# Designing an antibody against a Frankia DUF2188 protein

How can one binding surface suit acidic, basic and greasy side chains that sit only a few residues apart? That is the problem posed by our site on a DUF2188 domain-containing protein from Frankia, which spans a helix, a strand and a long terminal loop. Our binder is an antibody Fv, the paired heavy-chain and light-chain variable domains.

Target, possibly one domain of the full protein: MANHKVYRVVPKGGWWQIRHEESFISTHRAKDEGVSIAQKLAIKNQPSQLLLQRADGTTETEWTYDEDQLAPKV

Starting design: VH: QVQLVESGGGVVQPGGSLRLSCAASGFTFDNYAMHWVRQVPGKGLEWVAIIGTVRGRTYYADSVQGRFTISRDNSKKTLFLRMNSLRAEDTAVYYCAKHDFNKMVIAYWGQGTLVTVSS VL: DIQMTQSPSTLSASVGDRVTITCRASQGDSEYRAWYQQKPGKAPKLLIYKASNLDSGVPSRFSGSGSGTEFTLTITSLQPEDFATYYCQQRYGPITFGQGTKVEIK

Structure prediction before any mutation:
């Protein structure tokens, strides 16, 4: 999604980092806390994607937030 | 655990109005787009309307455009459908439903409330 | 005109049978394909999302597949609790449902 802002939740050193593109935003002790906060950021900054990543860099879960794409086409 | 409880259904004459409510619990209501989907008894499913999250955009099926209004009150965790100018073909069970941005589908449905439009 | 066509409309089967339900769409976009199960008097239940992913708690005898404009739901060994109506869904433009397939006891 070339025009979607990309947020990531990445495990690092026993903690969970929130990143936007290449930029660090915050770090959190609990996975669920990190995901919840990243979701709020992604929802606020639509169109966006949120990627929950595993330690090996693969994606565990992906969310896509784009309210304009919810529209029916005529 | 997610719960969606619809209310406000009933019998109404053609041309009448009705407001449906859907009480939501067990999830962060504000973060989810919400749908209304209806089903004529013994028939298939028809999507009715969706309301977004932050921007609050609304979209409607052609069959209800201009007659129905979807809205939400995030402080009360409640979804609404105001139905005006009701017609016999609007007779259906109306489901409140939660959009899932991970699965990109309607993931969870309430039990529905019956609207009957008859004279 | 018709964006989603399910076949068959009704299917008679026995416990243990392999059943396949087919849905054809005007455009193949596997990312938004879903399948729902509905029992009488109950709300629809999500089975398959994004074409082939099982929703949580759905038995592995259910599978989704397909390419292009056709996609299928398969139940590899029909159980008594699987007698229900099944709906396909695709979101390309409007959210649309197939007309349903009723799976009945033979």
């Amino acid at each position: 999604m070339a025009n979607h802002k990309v947020y990531r939740v990445v495990p690092k050193g026993g903690w969970w980092q929130i990143r936007h593109e290449e930029s660090f935003i915050s770090t959190h002790r609990a996975k669920d806390e990190g995901v919840s906060i990243a979701q709020k950021l992604a929802i606020k900054n639509q169109p966006s994607q949120l990627l929950l990543q595993r330690a090996d860099g693969t994606t565990e879960t992906e969310w896509t937030y784009d309210e304009d794409q919810l529209a029916p086409k005529v | 655990q997610v719960q969606l409880v619809e209310s406000g259904g009933g019998v109404v004459q053609p041309g009448g109005s009705l407001r449906l409510s859907c009480a939501a619990s067990g999830f962060t209501f504000d973060n989810y787009a919400m749908h209304w989907v209806r089903q004529v008894p013994g028939k298939g499913l028809e999507w009715v309307a969706i309301i977004g999250t932050v921007r609050g955009r609304t979209y409607y099926a052609d069959s209800v455009q201009g007659r129905f209004t979807i809205s939400r009150d995030n402080s009360k965790k409640t979804l609404f459908l105001r139905m005006n100018s009701l017609r016999a073909e609007d007779t259906a069970v109306y489901y409140c439903a939660k959009h899932d941005f991970n699965k990109m589908v309607i993931a969870y449905w309430g039990q529905g409330t019956l609207v009957t439009v008859s004279s | 005109d018709i964006q989603m066509t399910q076949s068959p409309s009704t299917l008679s089967a026995s416990v243990g049978d392999r059943v396949t339900i087919t849905c054809r769409a005007s455009q193949g976009d596997s990312e938004y394909r879903a399948w729902y199960q509905q029992k009488p008097g109950k709300a629809p239940k999500l089975l398959i999302y994004k074409a082939s992913n099982l929703d949580s708690g759905v038995p592995s005898r259910f599978s989704g597949s397909g390419s292009g404009t056709e996609f299928t739901l398969t139940i590899t060994s029909l159980q008594p609790e699987d007698f229900a109506t099944y709906y396909c869904q695709q979101r390309y433009g409007p959210i649309t449902f197939g007309q349903g397939t009723k799976v009945e006891i033979k």

All structures here, and all judgments of whether binding rises, falls or holds, come from computation rather than measurement. Residues are numbered sequentially along each chain, not by an antibody convention. The starting design is our first running best, although it cannot be placed reliably on the target.

## Heavy-chain Arg57 to Lys, light-chain Gly93 to Lys

Problem: Is a variant with these lysines in CDR-H2 and CDR-L3 worse at binding than the running best?

Solution: No, it is predicted to be better. A credible complex emerges, with heavy-chain Lys57 forming a salt bridge to target Asp68 and light-chain Lys93 resting against target Pro72. We cannot say which matters more, and both carry forward.

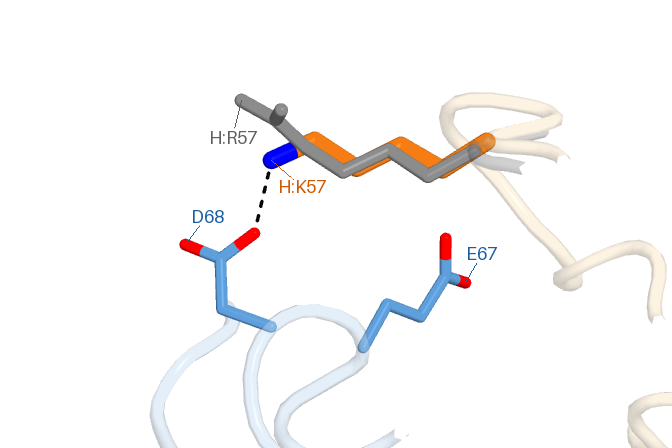
Heavy-chain Arg57 to Lys beside target Glu67 and Asp68, with the old side chain gray, the new one orange and the target blue. These views use one predicted model apiece and draw its polar contacts as dashes; the text counts only contacts that most of the models share.

## Heavy-chain Gly52 to Ile and Thr53 to Asn, light-chain Pro94 to Glu

Problem: Assess whether these CDR-H2 and CDR-L3 substitutions damage binding.

Solution: They do; predicted binding suffers badly, and no reliable pose remains. In the running best, heavy-chain Gly52 grazes target Glu67, Thr53 hydrogen-bonds to it through both backbone and side chain, and light-chain Pro94 lies against target Leu70. Crowding around Glu67 or an added negative charge could be responsible. The running best stands.

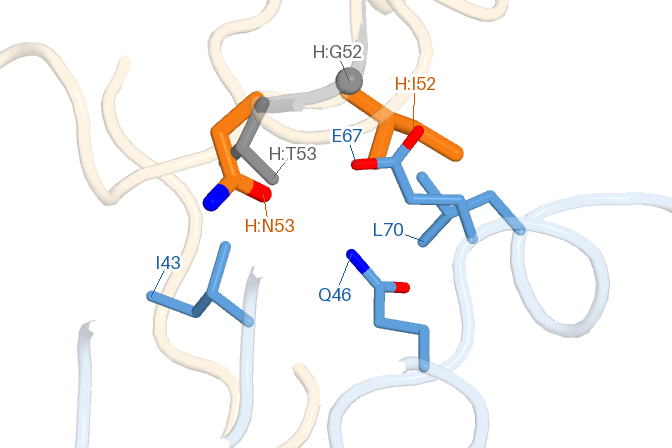
Heavy-chain Thr53 to Asn and Gly52 to Ile, laid onto the earlier pose near target Ile43, Gln46, Glu67 and Leu70.

## Heavy-chain Ala33 to Leu and Gly52 to Ser

Problem: Do these substitutions in CDR-H1 and CDR-H2 improve complementarity?

Solution: No, predicted binding is essentially unchanged. Where the smaller residues only brushed the target, heavy-chain Leu33 presses against target Glu67 and Leu70, and Ser52 hydrogen-bonds to Glu67. But heavy-chain Val54, Arg55 and Tyr59 each lose a contact, so gains and losses appear to cancel. Neither substitution is kept.

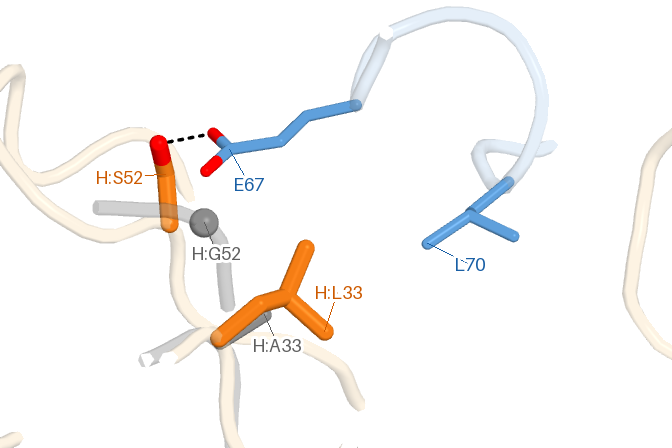
Heavy-chain Ala33 to Leu and Gly52 to Ser beside target Glu67 and Leu70.

## Heavy-chain Asp100 to Asn and Phe101 to Leu, light-chain Lys93 to Ser

Problem: Do these CDR-H3 and CDR-L3 substitutions weaken or strengthen binding?

Solution: They weaken it in the prediction, leaving the pose uncertain. Heavy-chain Asp100 has no steady target contact to lose, whereas Phe101 packs against target Tyr65 and pairs backbones with Thr64. Light-chain Lys93 also touches target Pro72, so the cause is ambiguous. All three are dropped.

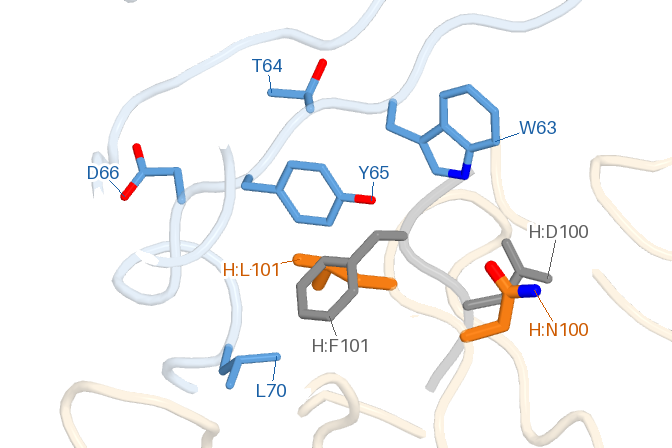
Heavy-chain Phe101 to Leu and Asp100 to Asn near target Trp63, Thr64, Tyr65, Asp66 and Leu70.

## Light-chain Arg91 to Tyr

Problem: Is this CDR-L3 variant going to bind the target worse?

Solution: Yes, it is predicted to bind worse, with no dependable pose. Light-chain Arg91 sits near the similarly charged target Lys73, so removing its charge might seem helpful. That contact does not explain the result, and we keep arginine.

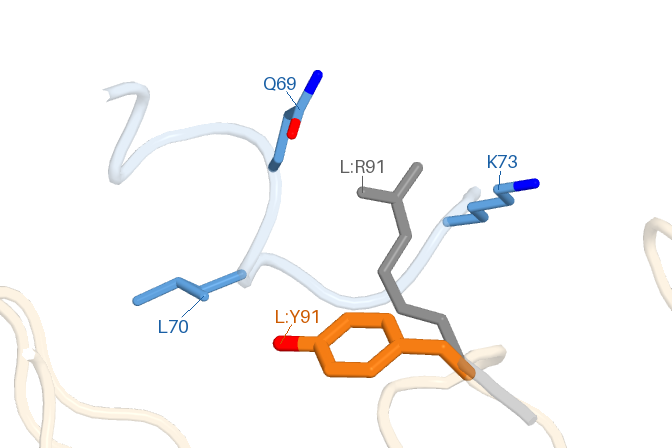
Light-chain Arg91 to Tyr near target Gln69, Leu70 and Lys73.

## Heavy-chain Asn31 to Asp, light-chain Lys93 to Ser and Pro94 to Ser

Problem: Could these CDR-H1 and CDR-L3 substitutions give a tighter hold?

Solution: Yes, the modelled hold is tighter. Heavy-chain Asp31 packs against target Ile43 as asparagine did, and its charge may suit this lysine-bearing helix. The light-chain serines touch the target only lightly, giving up packing on Pro72 and Leu70. Meanwhile, light-chain Arg91 gains a hydrogen bond to the target Gln69 backbone, and heavy-chain Arg55 trades its bond to target Gln46 for one to Glu67. All three substitutions join the running best.

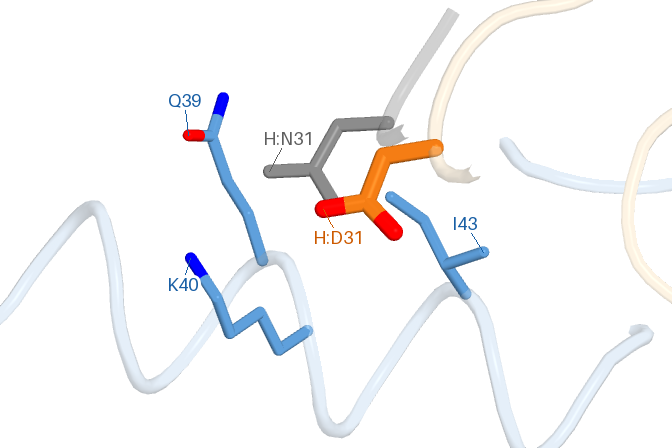
Heavy-chain Asn31 to Asp beside target Gln39, Lys40 and Ile43.

## Light-chain Arg91 to Thr and Ser93 to His

Problem: Is this CDR-L3 variant worse at binding than the running best?

Solution: Yes, the prediction is worse. Light-chain Arg91 hydrogen-bonds to the backbone of target Gln69 and Leu70, while the shorter threonine makes no steady contact. His93 pairs backbones with target Gln69, but the pose shifts. Arginine's reach and hydrogen-bond donors probably matter, which also fits the tyrosine result. We keep neither.

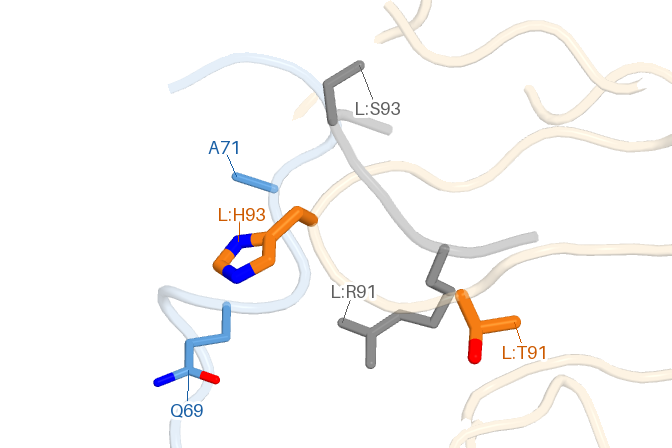
Light-chain Ser93 to His and Arg91 to Thr near target Gln69 and Ala71, with the old binder laid onto the new pose.

## Heavy-chain Met104 to Gln

Problem: Assess whether this CDR-H3 substitution damages binding.

Solution: It doesn't; predicted binding improves. Methionine only skims target Thr64, whereas glutamine hydrogen-bonds to its backbone. An exposed strand edge offers polar groups, and an amide of similar length likely satisfies them better than a thioether can. Heavy-chain Gln104 carries forward.

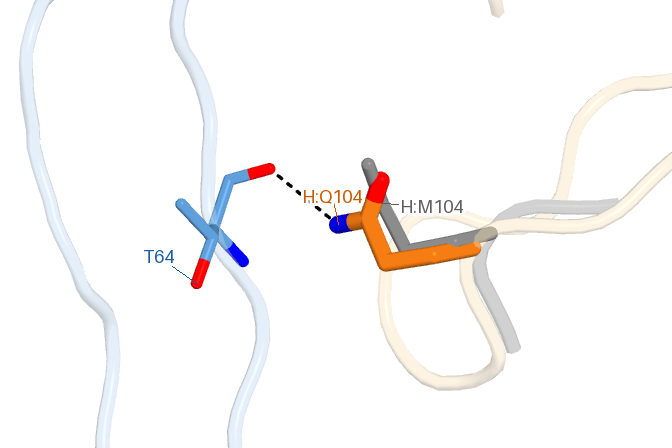
Heavy-chain Met104 to Gln beside target Thr64.

## Heavy-chain Ile50 to Val and Tyr59 to Asp, light-chain Tyr92 to His

Problem: Do these CDR-H2 and CDR-L3 substitutions improve complementarity?

Solution: No, predicted binding worsens. Heavy-chain Val50 still packs against target Leu70, and light-chain position 92 has no steady contact either way. Heavy-chain Asp59 gains a salt bridge to target Lys73 but loses tyrosine's packing on Leu70 and its hydrogen bonds to the Glu67 and Asp68 backbone. That looks like a poor trade, and the running best stays.

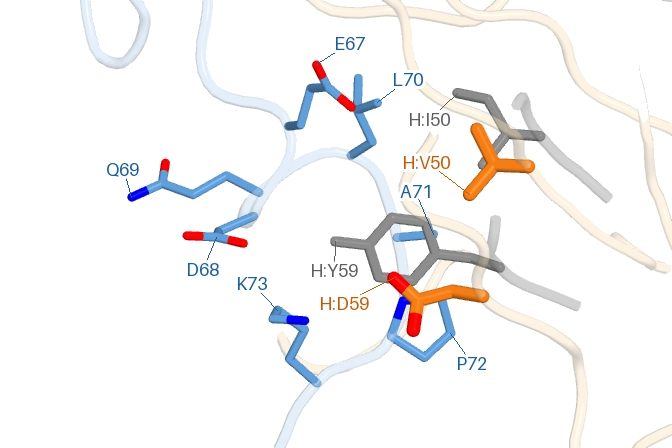
Heavy-chain Tyr59 to Asp and Ile50 to Val along target Glu67 through Lys73.

## Heavy-chain Gly56 to Asp, light-chain Tyr92 to Phe

Problem: Do these CDR-H2 and CDR-L3 substitutions weaken or strengthen binding?

Solution: They weaken predicted binding sharply. Heavy-chain Gly56 hydrogen-bonds through its backbone to target Glu67. Aspartate loses that bond, and heavy-chain Val54 loses its own. Light-chain Phe92 merely grazes target Lys73. Repulsion between the two carboxylates is a plausible cause, though untested alone. Both are discarded.

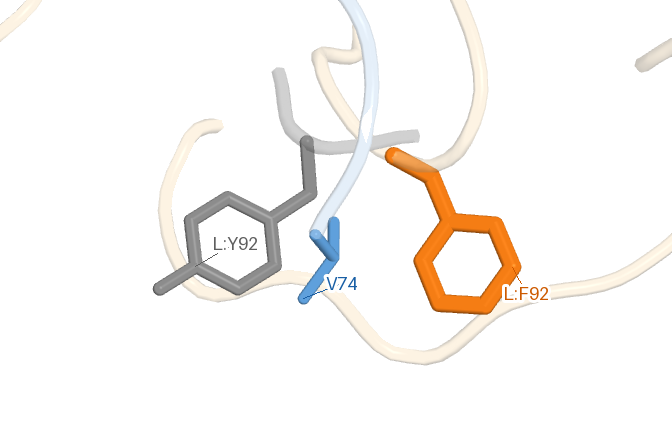
Light-chain Tyr92 to Phe near target Val74.

## Heavy-chain Phe101 to Leu

Problem: With only this CDR-H3 substitution, is the variant going to bind worse?

Solution: Yes, it is expected to bind worse. Phenylalanine packs against target Trp63 and Tyr65 and pairs backbones with Thr64. Leucine keeps Tyr65 and reaches Ile43 but loses the other two. Heavy-chain Asn102 gains contacts, while Asp31 loses the salt bridge it has by now formed with target Lys40. The flat ring seems to seat this loop better, so it stays.

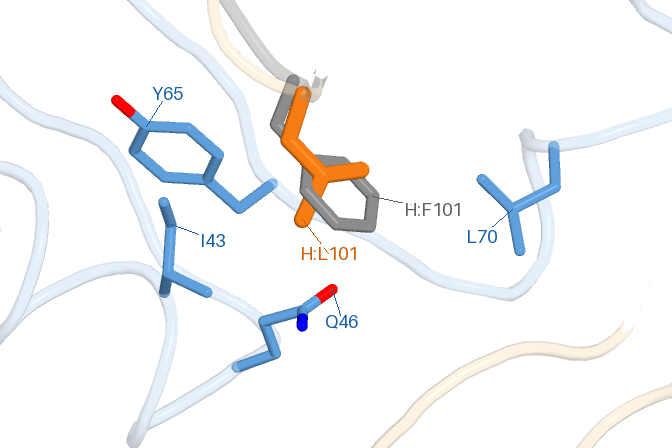
Heavy-chain Phe101 to Leu near target Ile43, Gln46, Tyr65 and Leu70, with the old binder laid onto the new pose.

## Heavy-chain Gly56 to Lys, light-chain Tyr32 to Glu

Problem: Could these CDR-H2 and CDR-L1 substitutions give a tighter hold?

Solution: Yes, a tighter hold is predicted. Heavy-chain Lys56 preserves the backbone bond to target Glu67, and light-chain position 32 has no steady contact before or after. Direct contacts do not explain the gain, though positive charge near an acidic loop may help. Since lysine fits, aspartate's trouble here was probably not size. Both substitutions carry forward.

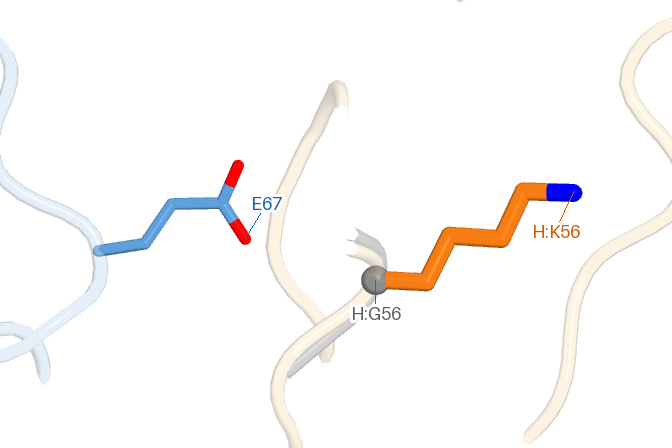
Heavy-chain Gly56 to Lys beside target Glu67.

## Heavy-chain Phe101 to Leu, light-chain Ser94 to Gly

Problem: Is this CDR-H3 and CDR-L3 variant worse at binding than the running best?

Solution: Yes, it is predicted to be far worse. Heavy-chain Leu101 again loses target Trp63 and Thr64, and Asp31 again loses Lys40. Light-chain Gly94 touches target Pro72 only lightly, as serine did, and also brushes Lys73. The pair is set aside.

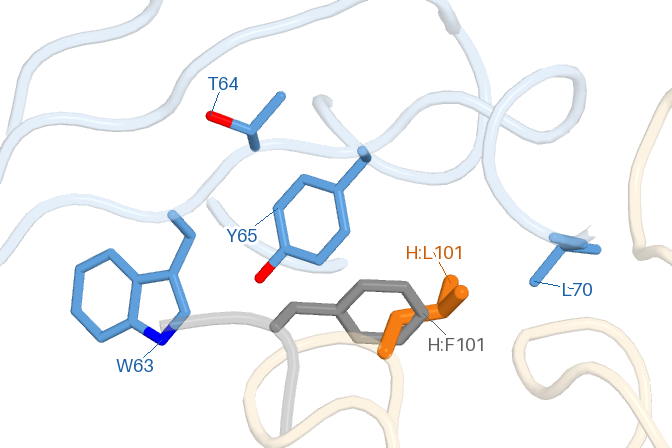
Heavy-chain Phe101 to Leu near target Trp63, Thr64, Tyr65 and Leu70.

## Light-chain Ser94 to Gly

Problem: Assess whether this CDR-L3 substitution alone damages binding.

Solution: It doesn't; computed binding improves. Serine's glancing contact with target Pro72 becomes a hydrogen bond between backbones, and light-chain Asp1 gains a salt bridge to target Lys73. Glycine's flexibility may let the loops fit closer. This also points to heavy-chain Leu101 as the previous design's liability. Light-chain Gly94 is kept.

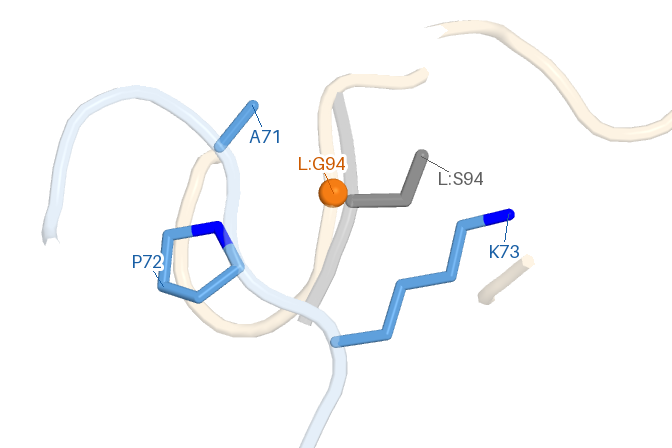
Light-chain Ser94 to Gly beside target Ala71, Pro72 and Lys73.

## Heavy-chain Arg55 to Gln, light-chain Ser93 to Arg

Problem: Do these CDR-H2 and CDR-L3 substitutions improve complementarity?

Solution: No, predicted binding worsens greatly. Heavy-chain Gln55 retains the backbone bond to target Glu67 but forfeits arginine's salt bridge to Asp68. Light-chain Arg93 loses serine's hydrogen bond and packing with target Val74, and light-chain Asp1 loses Lys73. Either substitution could be costly, and neither is kept.

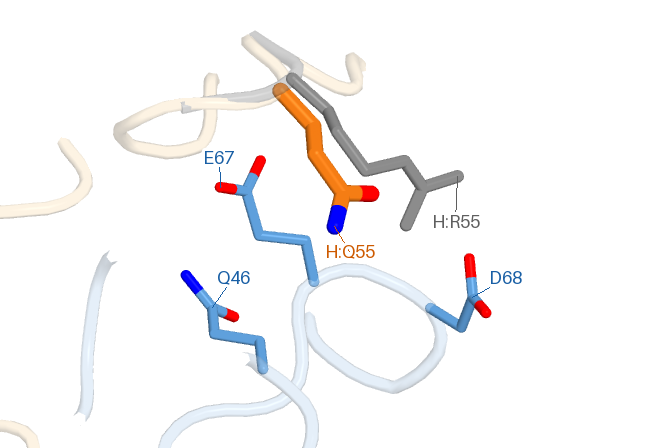
Heavy-chain Arg55 to Gln near target Gln46, Glu67 and Asp68.

## Light-chain Ile95 to Tyr

Problem: Does this CDR-L3 substitution weaken or strengthen binding?

Solution: It weakens predicted binding severely. Isoleucine packs against the small target Ala71. Tyrosine instead meets Pro72 and hydrogen-bonds to the Leu70 backbone. Despite new contacts elsewhere, heavy-chain Trp47 loses target Ala71, and Asp31 loses Lys40 and Ile43. The larger ring probably disturbs the wider fit, so isoleucine stays.

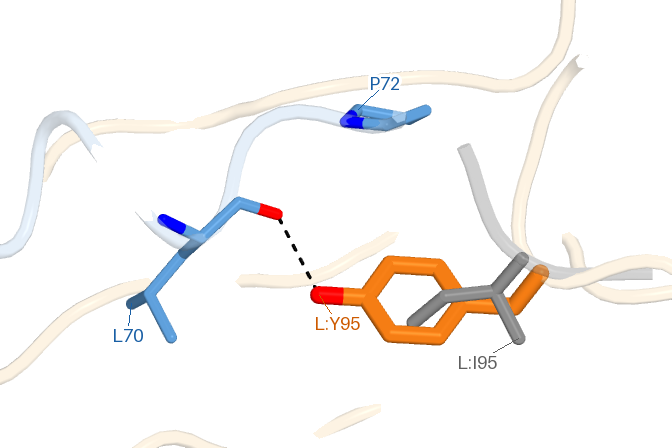
Light-chain Ile95 to Tyr near target Leu70 and Pro72, with the old binder laid onto the new pose.

## The overall best design

The best design is the one completed by light-chain Ser94 to Gly. It has a confidently modelled interface and is predicted to bind far better than the start. It differs from the start at heavy-chain Asp31, Lys56, Lys57 and Gln104, and light-chain Glu32, Ser93 and Gly94.

Final design: VH: QVQLVESGGGVVQPGGSLRLSCAASGFTFDDYAMHWVRQVPGKGLEWVAIIGTVRKKTYYADSVQGRFTISRDNSKKTLFLRMNSLRAEDTAVYYCAKHDFNKQVIAYWGQGTLVTVSS VL: DIQMTQSPSTLSASVGDRVTITCRASQGDSEERAWYQQKPGKAPKLLIYKASNLDSGVPSRFSGSGSGTEFTLTITSLQPEDFATYYCQQRYSGITFGQGTKVEIK

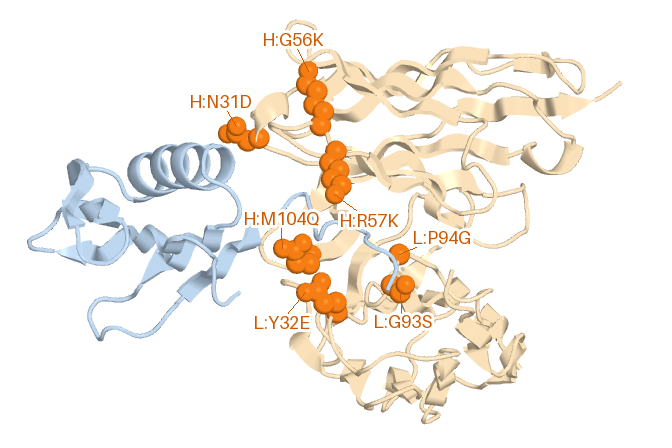
The final complex, with the target pale blue, the binder pale orange and side chains that differ from the start as orange spheres.

## What this target wants

Around target Glu67 and Asp68, the predictions favor hydrogen-bond donors and positive charge. The backbone of heavy-chain residues 53 through 57 cradles Glu67, while Arg55 and Lys57 pair with Asp68.

Along the target strand, they favor aromatic heavy-chain Phe101 against Trp63 and Tyr65, with the amides of Asn102 and Gln104 bonding to its backbone. At the helix, acidic heavy-chain Asp31 meets target Lys40.

Target Leu70 and Ala71 suit the hydrophobic surface of heavy-chain Ala33, Trp47, Ile50 and Tyr59 and light-chain Ile95, with light-chain Arg91 bonding to the neighboring backbone. Small light-chain Ser93 and Gly94 follow the target's tail, whose Lys73 pairs with heavy-chain Asp62 and light-chain Asp1.

The predictions disfavor leucine at heavy-chain 101 and tyrosine at light-chain 91 or 95. Less certainly, because these came in combinations, they disfavor acid at heavy-chain 56 or 59, loss of heavy-chain Arg55, and histidine or arginine at light-chain 93. Throughout, they favor new contacts that leave the existing ones in place.